The target is a putative metallo-hydrolase from Clostridium sp., or possibly one domain of it. The site lies near the end of its chain, where a helix sits beside several loops. The binder is a 121-residue nanobody, numbered sequentially along its chain rather than by an antibody scheme.

Target sequence: MKFIEQRKMAFGKMKRADHFLKEGDEFIFSGKKVEIIETPGHSRGSLSYYVDGLLFSGDVLFQNSVGRTDLPGGNMEELLYSIKEKLMKLPGETRVFPGHGPETTLAMEKAFNGYLR

Starting nanobody: QVQLQESGGGLEQPGGSLRLSCATSGVISRINVIGWYRQAPGKQRELVATFASNGRTSYADFVEGRFTISRDNAKNTVYLQMNGLRPEDTAVYYCHAIVRRRSDGSIDHYWGQGTQVTVSS

The structures and outcomes here are all computed, and nothing has been measured. Each candidate adds nanobody mutations to the baseline, the best design so far.

Problem: Does S53→I + I107→S + H109→Q impair binding?

Solution: Yes, predicted binding is severely impaired, with no reliable pose. Nanobody S53 and H109 only graze the target, whereas I107 in CDR3 rests on target E103, T104 and T105. Losing that bulk is a plausible cause, though the mutations are not separated.

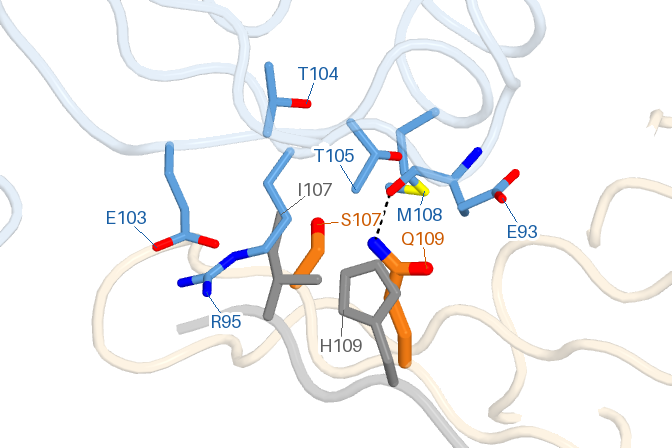
I107→S and H109→Q near target E93, R95 and E103–T105, with old side chains gray, new ones orange and target residues blue. Only one of the repeated predictions is pictured each time, with dashes for its possible hydrogen bonds; the text follows the consensus of the predictions, so the two can differ.

Problem: Predict the consequence of I107→G for target engagement.

Solution: Probably much weaker engagement. This mutation alone leaves the model unable to place the nanobody confidently. Glycine removes the side chain covering target E103–T105 and loosens the backbone, either of which could unseat CDR3.

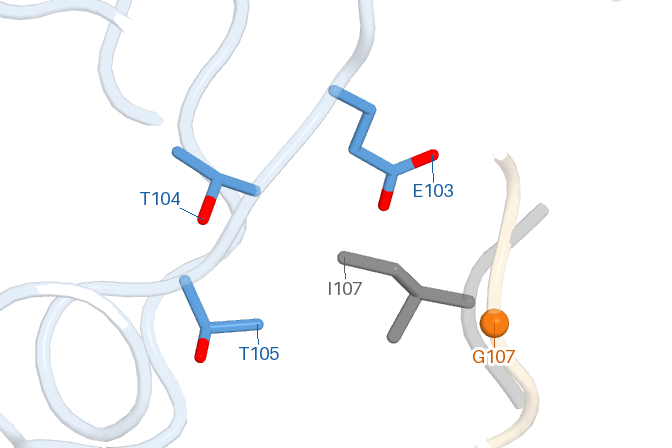
I107→G beside target E103, T104 and T105.

Problem: What is your best estimate: does H109→L strengthen, weaken or preserve binding?

Solution: It strengthens it, by this estimate. The CDR3 histidine only brushes target E93, R95 and T105, while leucine settles against R95, perhaps using the nonpolar stretch of that arginine. Nanobody R100 also gains a hydrogen bond to target T104. This becomes the baseline.

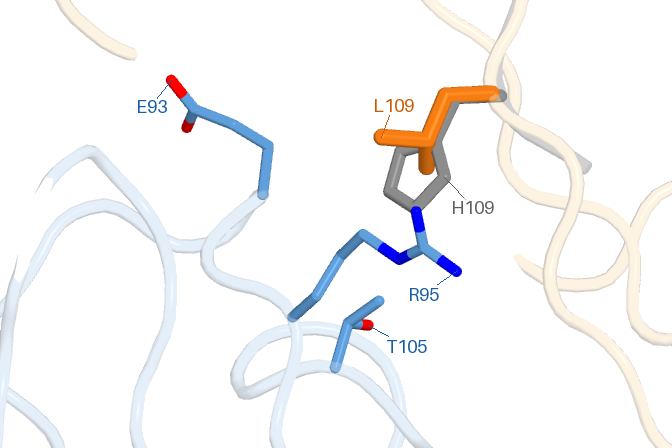
H109→L with target E93, R95 and T105.

Problem: Does R30→S + G105→W improve binding?

Solution: No, it is predicted to be roughly neutral, and the baseline stays. Position 30 in CDR1 makes no lasting contact either way. Even tryptophan at CDR3 position 105 only skims target P102 and E103, as glycine does.

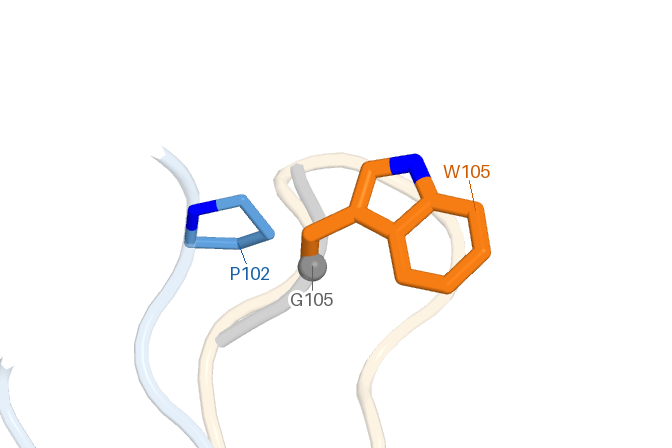
G105→W near target P102.

Problem: Does S58→E + S106→G hurt binding?

Solution: No, it helps in the model. Serine 58 in CDR2 hardly reaches target K110, but the longer, negative glutamate lies against that lysine and forms a salt bridge. Glycine 106 in CDR3 picks up a faint contact with target E103. The charge pair is an appealing explanation, though neither mutation is tested alone. Both join the baseline.

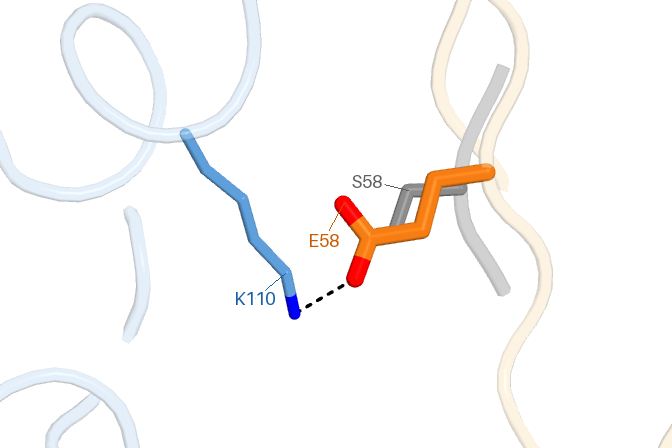
S58→E beside target K110.

Problem: Is the A52→P + S53→F + G105→D variant a stronger binder than the baseline, or a weaker one?

Solution: A much weaker one in the prediction, with no trustworthy pose. In the baseline, CDR2 residue A52 leans on target F112 and S53 grazes it. Proline and phenylalanine could distort or crowd that spot, while aspartate 105 brings negative charge near target E103.

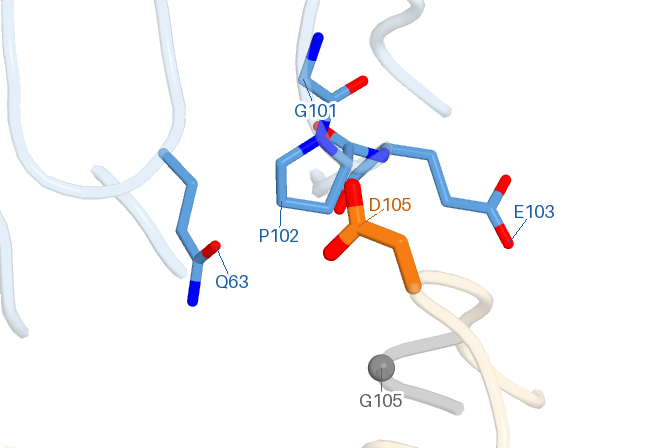
G105→D with target Q63, G101, P102 and E103.

Problem: Does V33→L impair binding?

Solution: Yes, predicted binding is impaired, and the baseline stays. The larger CDR1 side chain touches target A107 as well as M108. However, nanobody E58 loses its packing and salt bridge with target K110, and nanobody H96 loses its packing against target E93. The extra bulk may shift the nanobody at the expense of other contacts.

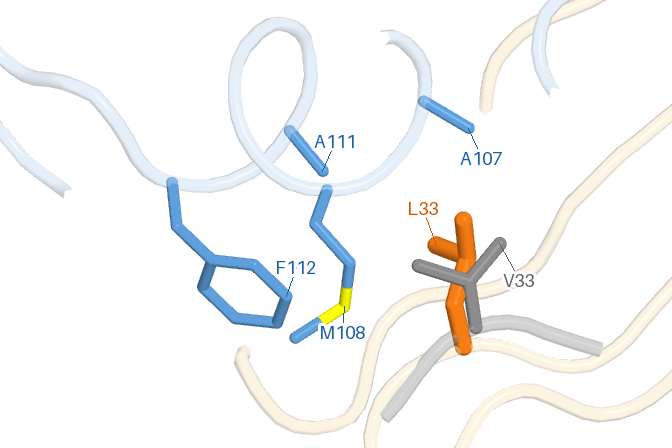
V33→L facing target A107, M108, A111 and F112.

Problem: Predict the consequence of V33→L + A52→G + L109→Q for target engagement.

Solution: Probably stronger engagement. Nanobody L33 now spans target A107, M108, A111 and F112, the nonpolar face of the helix, while G52 withdraws to a light touch on F112. Trimming position 52 may make room for the leucine, but position 109 changes too: glutamine replaces packing on target R95 with a hydrogen bond to the backbone of target E93.

In the nanobody framework, R45 gains a salt bridge to target E93, and Y37 gains packing on target G92 while losing one hydrogen bond to E93. Nanobody N32 loses its packing on target F112, and N54 its hydrogen bond to the backbone of target A111. All three mutations carry forward.

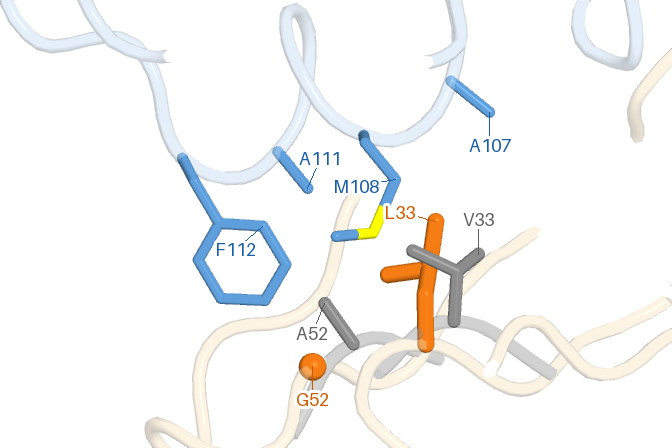
V33→L and A52→G with target A107, M108, A111 and F112.

Problem: By your best estimate, does E58→A + Q109→H strengthen, weaken or preserve binding?

Solution: It weakens it sharply, by this estimate, leaving no dependable pose. Nanobody E58 rests on target A111 in this baseline, and alanine may be too short to do so. Histidine may also fail to reproduce glutamine's hydrogen bond to the target E93 backbone.

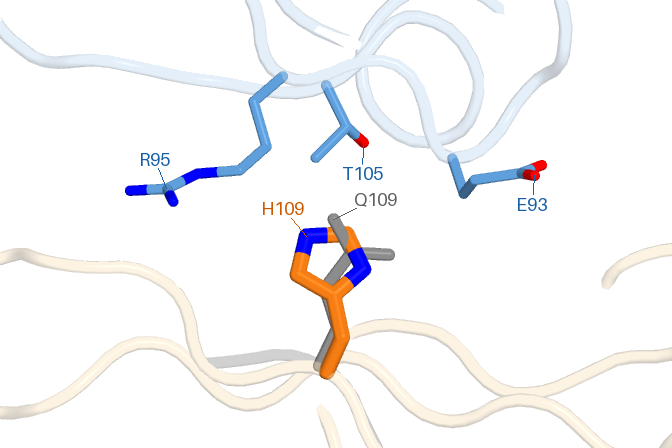
Q109→H near target E93, R95 and T105.

Problem: Does Y59→F improve binding?

Solution: No, the predicted effect is about neutral, so the baseline stands. Both rings at this CDR2 position just brush target K110, suggesting that the hydroxyl contributes little.

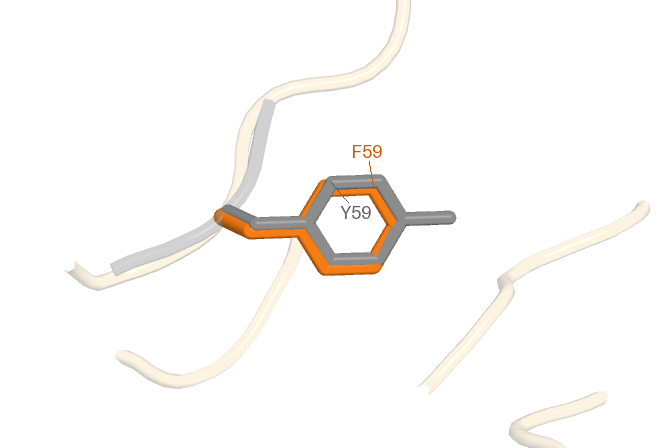
Y59→F, with no target residue close enough to be drawn.

Problem: Does R56→F + R100→S hurt binding?

Solution: Yes, it badly hurts predicted binding, and no clear pose emerges. R100 in CDR3 lies against target Q63 and hydrogen-bonds to target T104 and the E103 backbone, a reach serine cannot match. R56 in CDR2 also gives up its place against target R117, so the blame cannot be assigned.

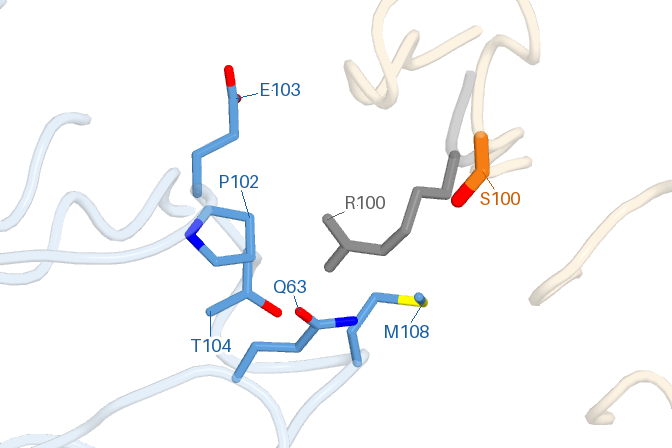
R100→S with target Q63, E103 and T104.

Problem: Which better describes S53→T + R100→Y + G106→P: stronger than the baseline, or weaker?

Solution: Far weaker in the model, which finds no convincing pose. Tyrosine lacks the cluster of hydrogen-bond donors that arginine offers target E103 and T104. Proline may also constrain CDR3 near target E103, and threonine adds a branch near target F112.

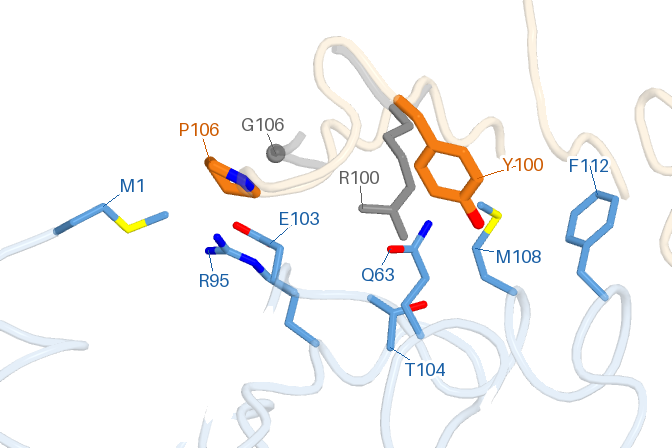
R100→Y and G106→P near target Q63, E103, T104 and M108.

Problem: Does H96→K + R100→Y impair binding?

Solution: Yes, the predicted impairment is large, and the pose is uncertain. H96 in CDR3 only grazes target E93. Lysine could in principle pair with that glutamate, but any benefit seems too small to offset replacing R100.

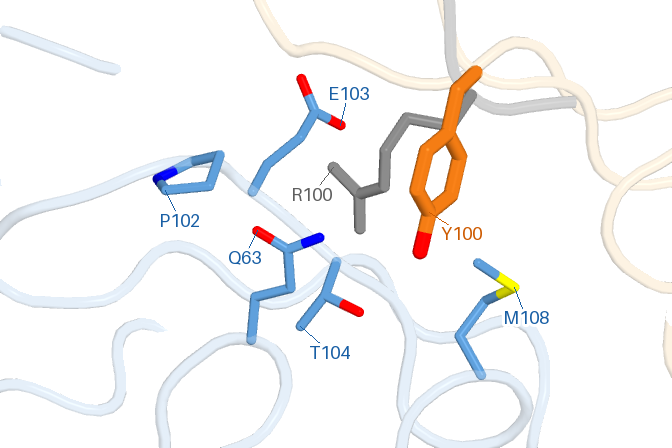
R100→Y with target Q63, E103 and T104.

Problem: Predict the consequence of N54→D + E58→Q + G105→Y for target engagement.

Solution: Probably no change, and the baseline is kept. Nanobody D54 still lies on target F112, Q58 still lies on target A111, and Y105 merely skims target P102 and E103. The CDR2 swaps preserve shape, which suggests that position 58 does not need its charge in this pose.

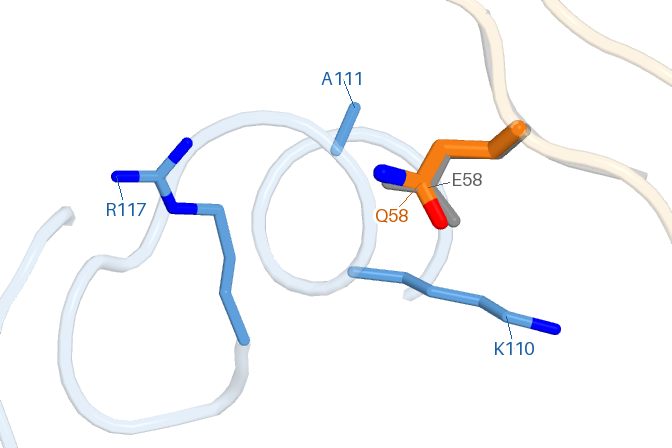
E58→Q with target K110, A111 and R117.

Problem: Would you estimate that L33→F + R56→E + G106→R strengthens, weakens or preserves binding?

Solution: It weakens it greatly, by this estimate, with no secure pose. Phenylalanine may be too large for leucine's place on the target helix. The other mutations look favorable by charge, putting glutamate near target R117 and arginine near target E103, yet the combination fares poorly.

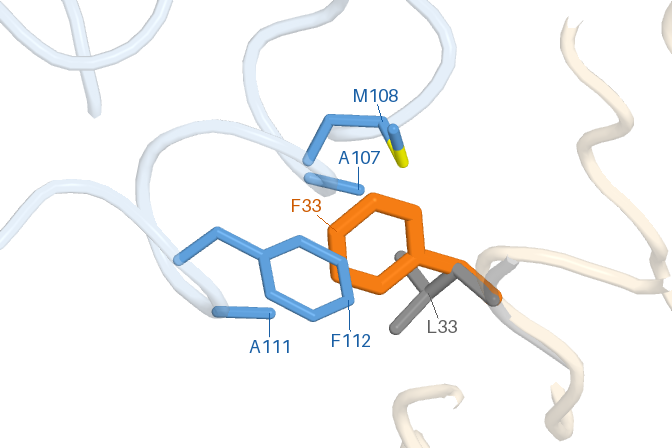
L33→F facing target A107, M108, A111 and F112.

Problem: Does R100→Y + G105→E improve binding?

Solution: No, it makes predicted binding much worse. Here the contacts can be read: nanobody Y100 lies on target Q63 and M108 but loses both of arginine's hydrogen bonds. Packing seems a poor substitute for them. Nanobody E105 only grazes target P102 and E103, though repulsion from the latter could contribute.

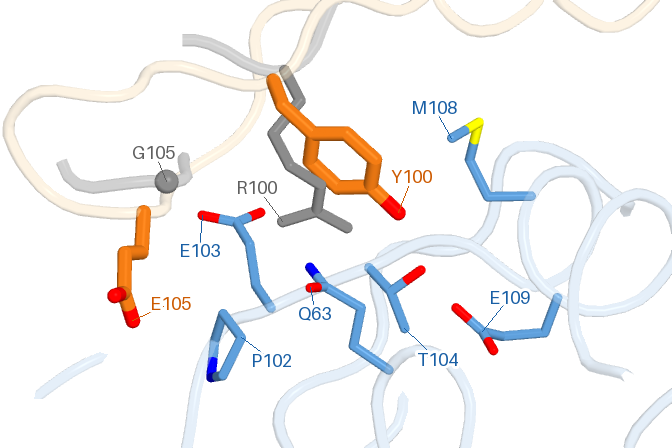
R100→Y and G105→E near target Q63, P102, E103, T104 and M108.

Problem: Does G52→R + Y59→L + I107→L hurt binding?

Solution: Yes, heavily in the prediction, and the nanobody has no well-defined pose. Arginine may crowd the space by target F112, and leucine 107 may fit target E103 and T104 differently from isoleucine. Position 59 has only a glancing contact with target K110, making it a less obvious suspect.

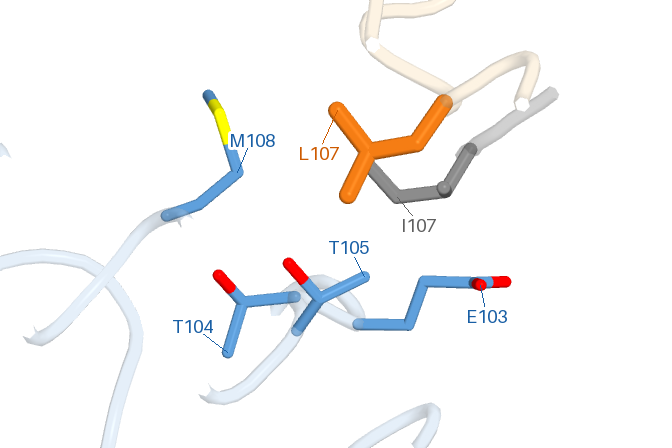
I107→L beside target E103, T104, T105 and M108.

Problem: Is S53→G + R56→E a stronger binder than the baseline, or a weaker one?

Solution: A far weaker one, as modelled. Nanobody R56 lies against target R117 despite their like charges, so reversing its charge looks attractive. But E56 forms no salt bridge, leaves R117 and only brushes target A111. Position 53 still grazes target F112. Lost arginine packing or a floppier CDR2 could be responsible.

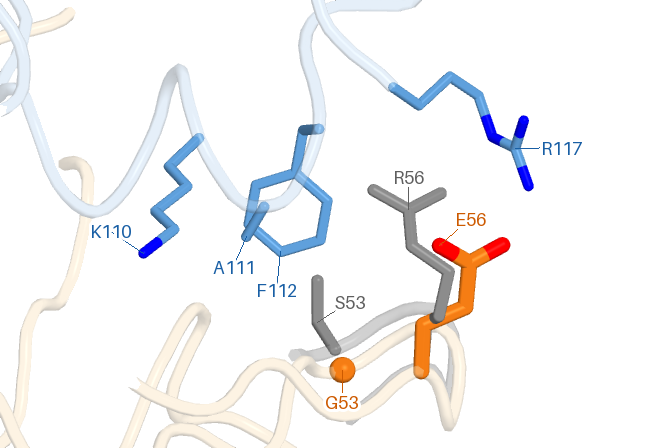
R56→E and S53→G near target K110, A111, F112 and R117.

The best design overall comes from the eighth candidate and carries V33→L + A52→G + S58→E + S106→G + H109→Q relative to the start. It has a confidently modelled interface and far better predicted binding than the starting nanobody.

Final nanobody: QVQLQESGGGLEQPGGSLRLSCATSGVISRINLIGWYRQAPGKQRELVATFGSNGRTEYADFVEGRFTISRDNAKNTVYLQMNGLRPEDTAVYYCHAIVRRRSDGGIDQYWGQGTQVTVSS

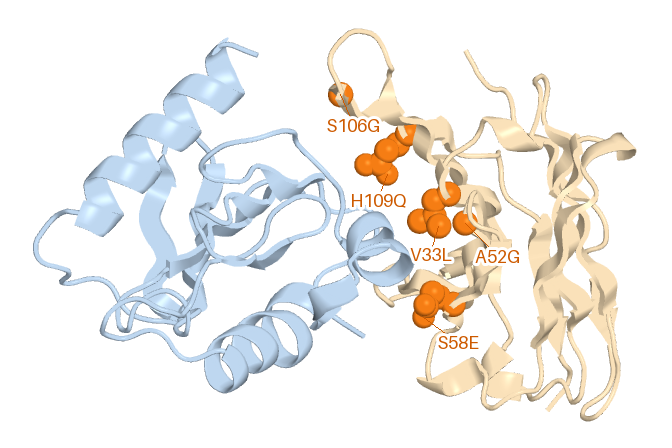
The final complex, with the target pale blue, the nanobody pale orange and side chains that differ from the start as orange spheres.

For this target, the predictions favor covering the nonpolar helix face with leucine at nanobody position 33, accompanied by glycine at 52 and glutamine at 109. Along target E103–T105, they favor the hydrogen bonds of nanobody R100 and the packing of I107, with nanobody I98 contacting target T105 and M108. Target E93 is met by nanobody Y37, R45, Q109 and W111. In CDR2, arginine suits position 56, and either glutamate or glutamine appears to suit 58.

The predictions argue against removing the side chain at nanobody position 107 or enlarging 33 on its own. Every candidate that replaces R56 or R100, enlarges 52 or puts an acid at 105 also fares much worse, though always alongside other mutations. Serine at 30, phenylalanine at 59 and aromatic rings at 105 appear tolerated but bring no predicted gain.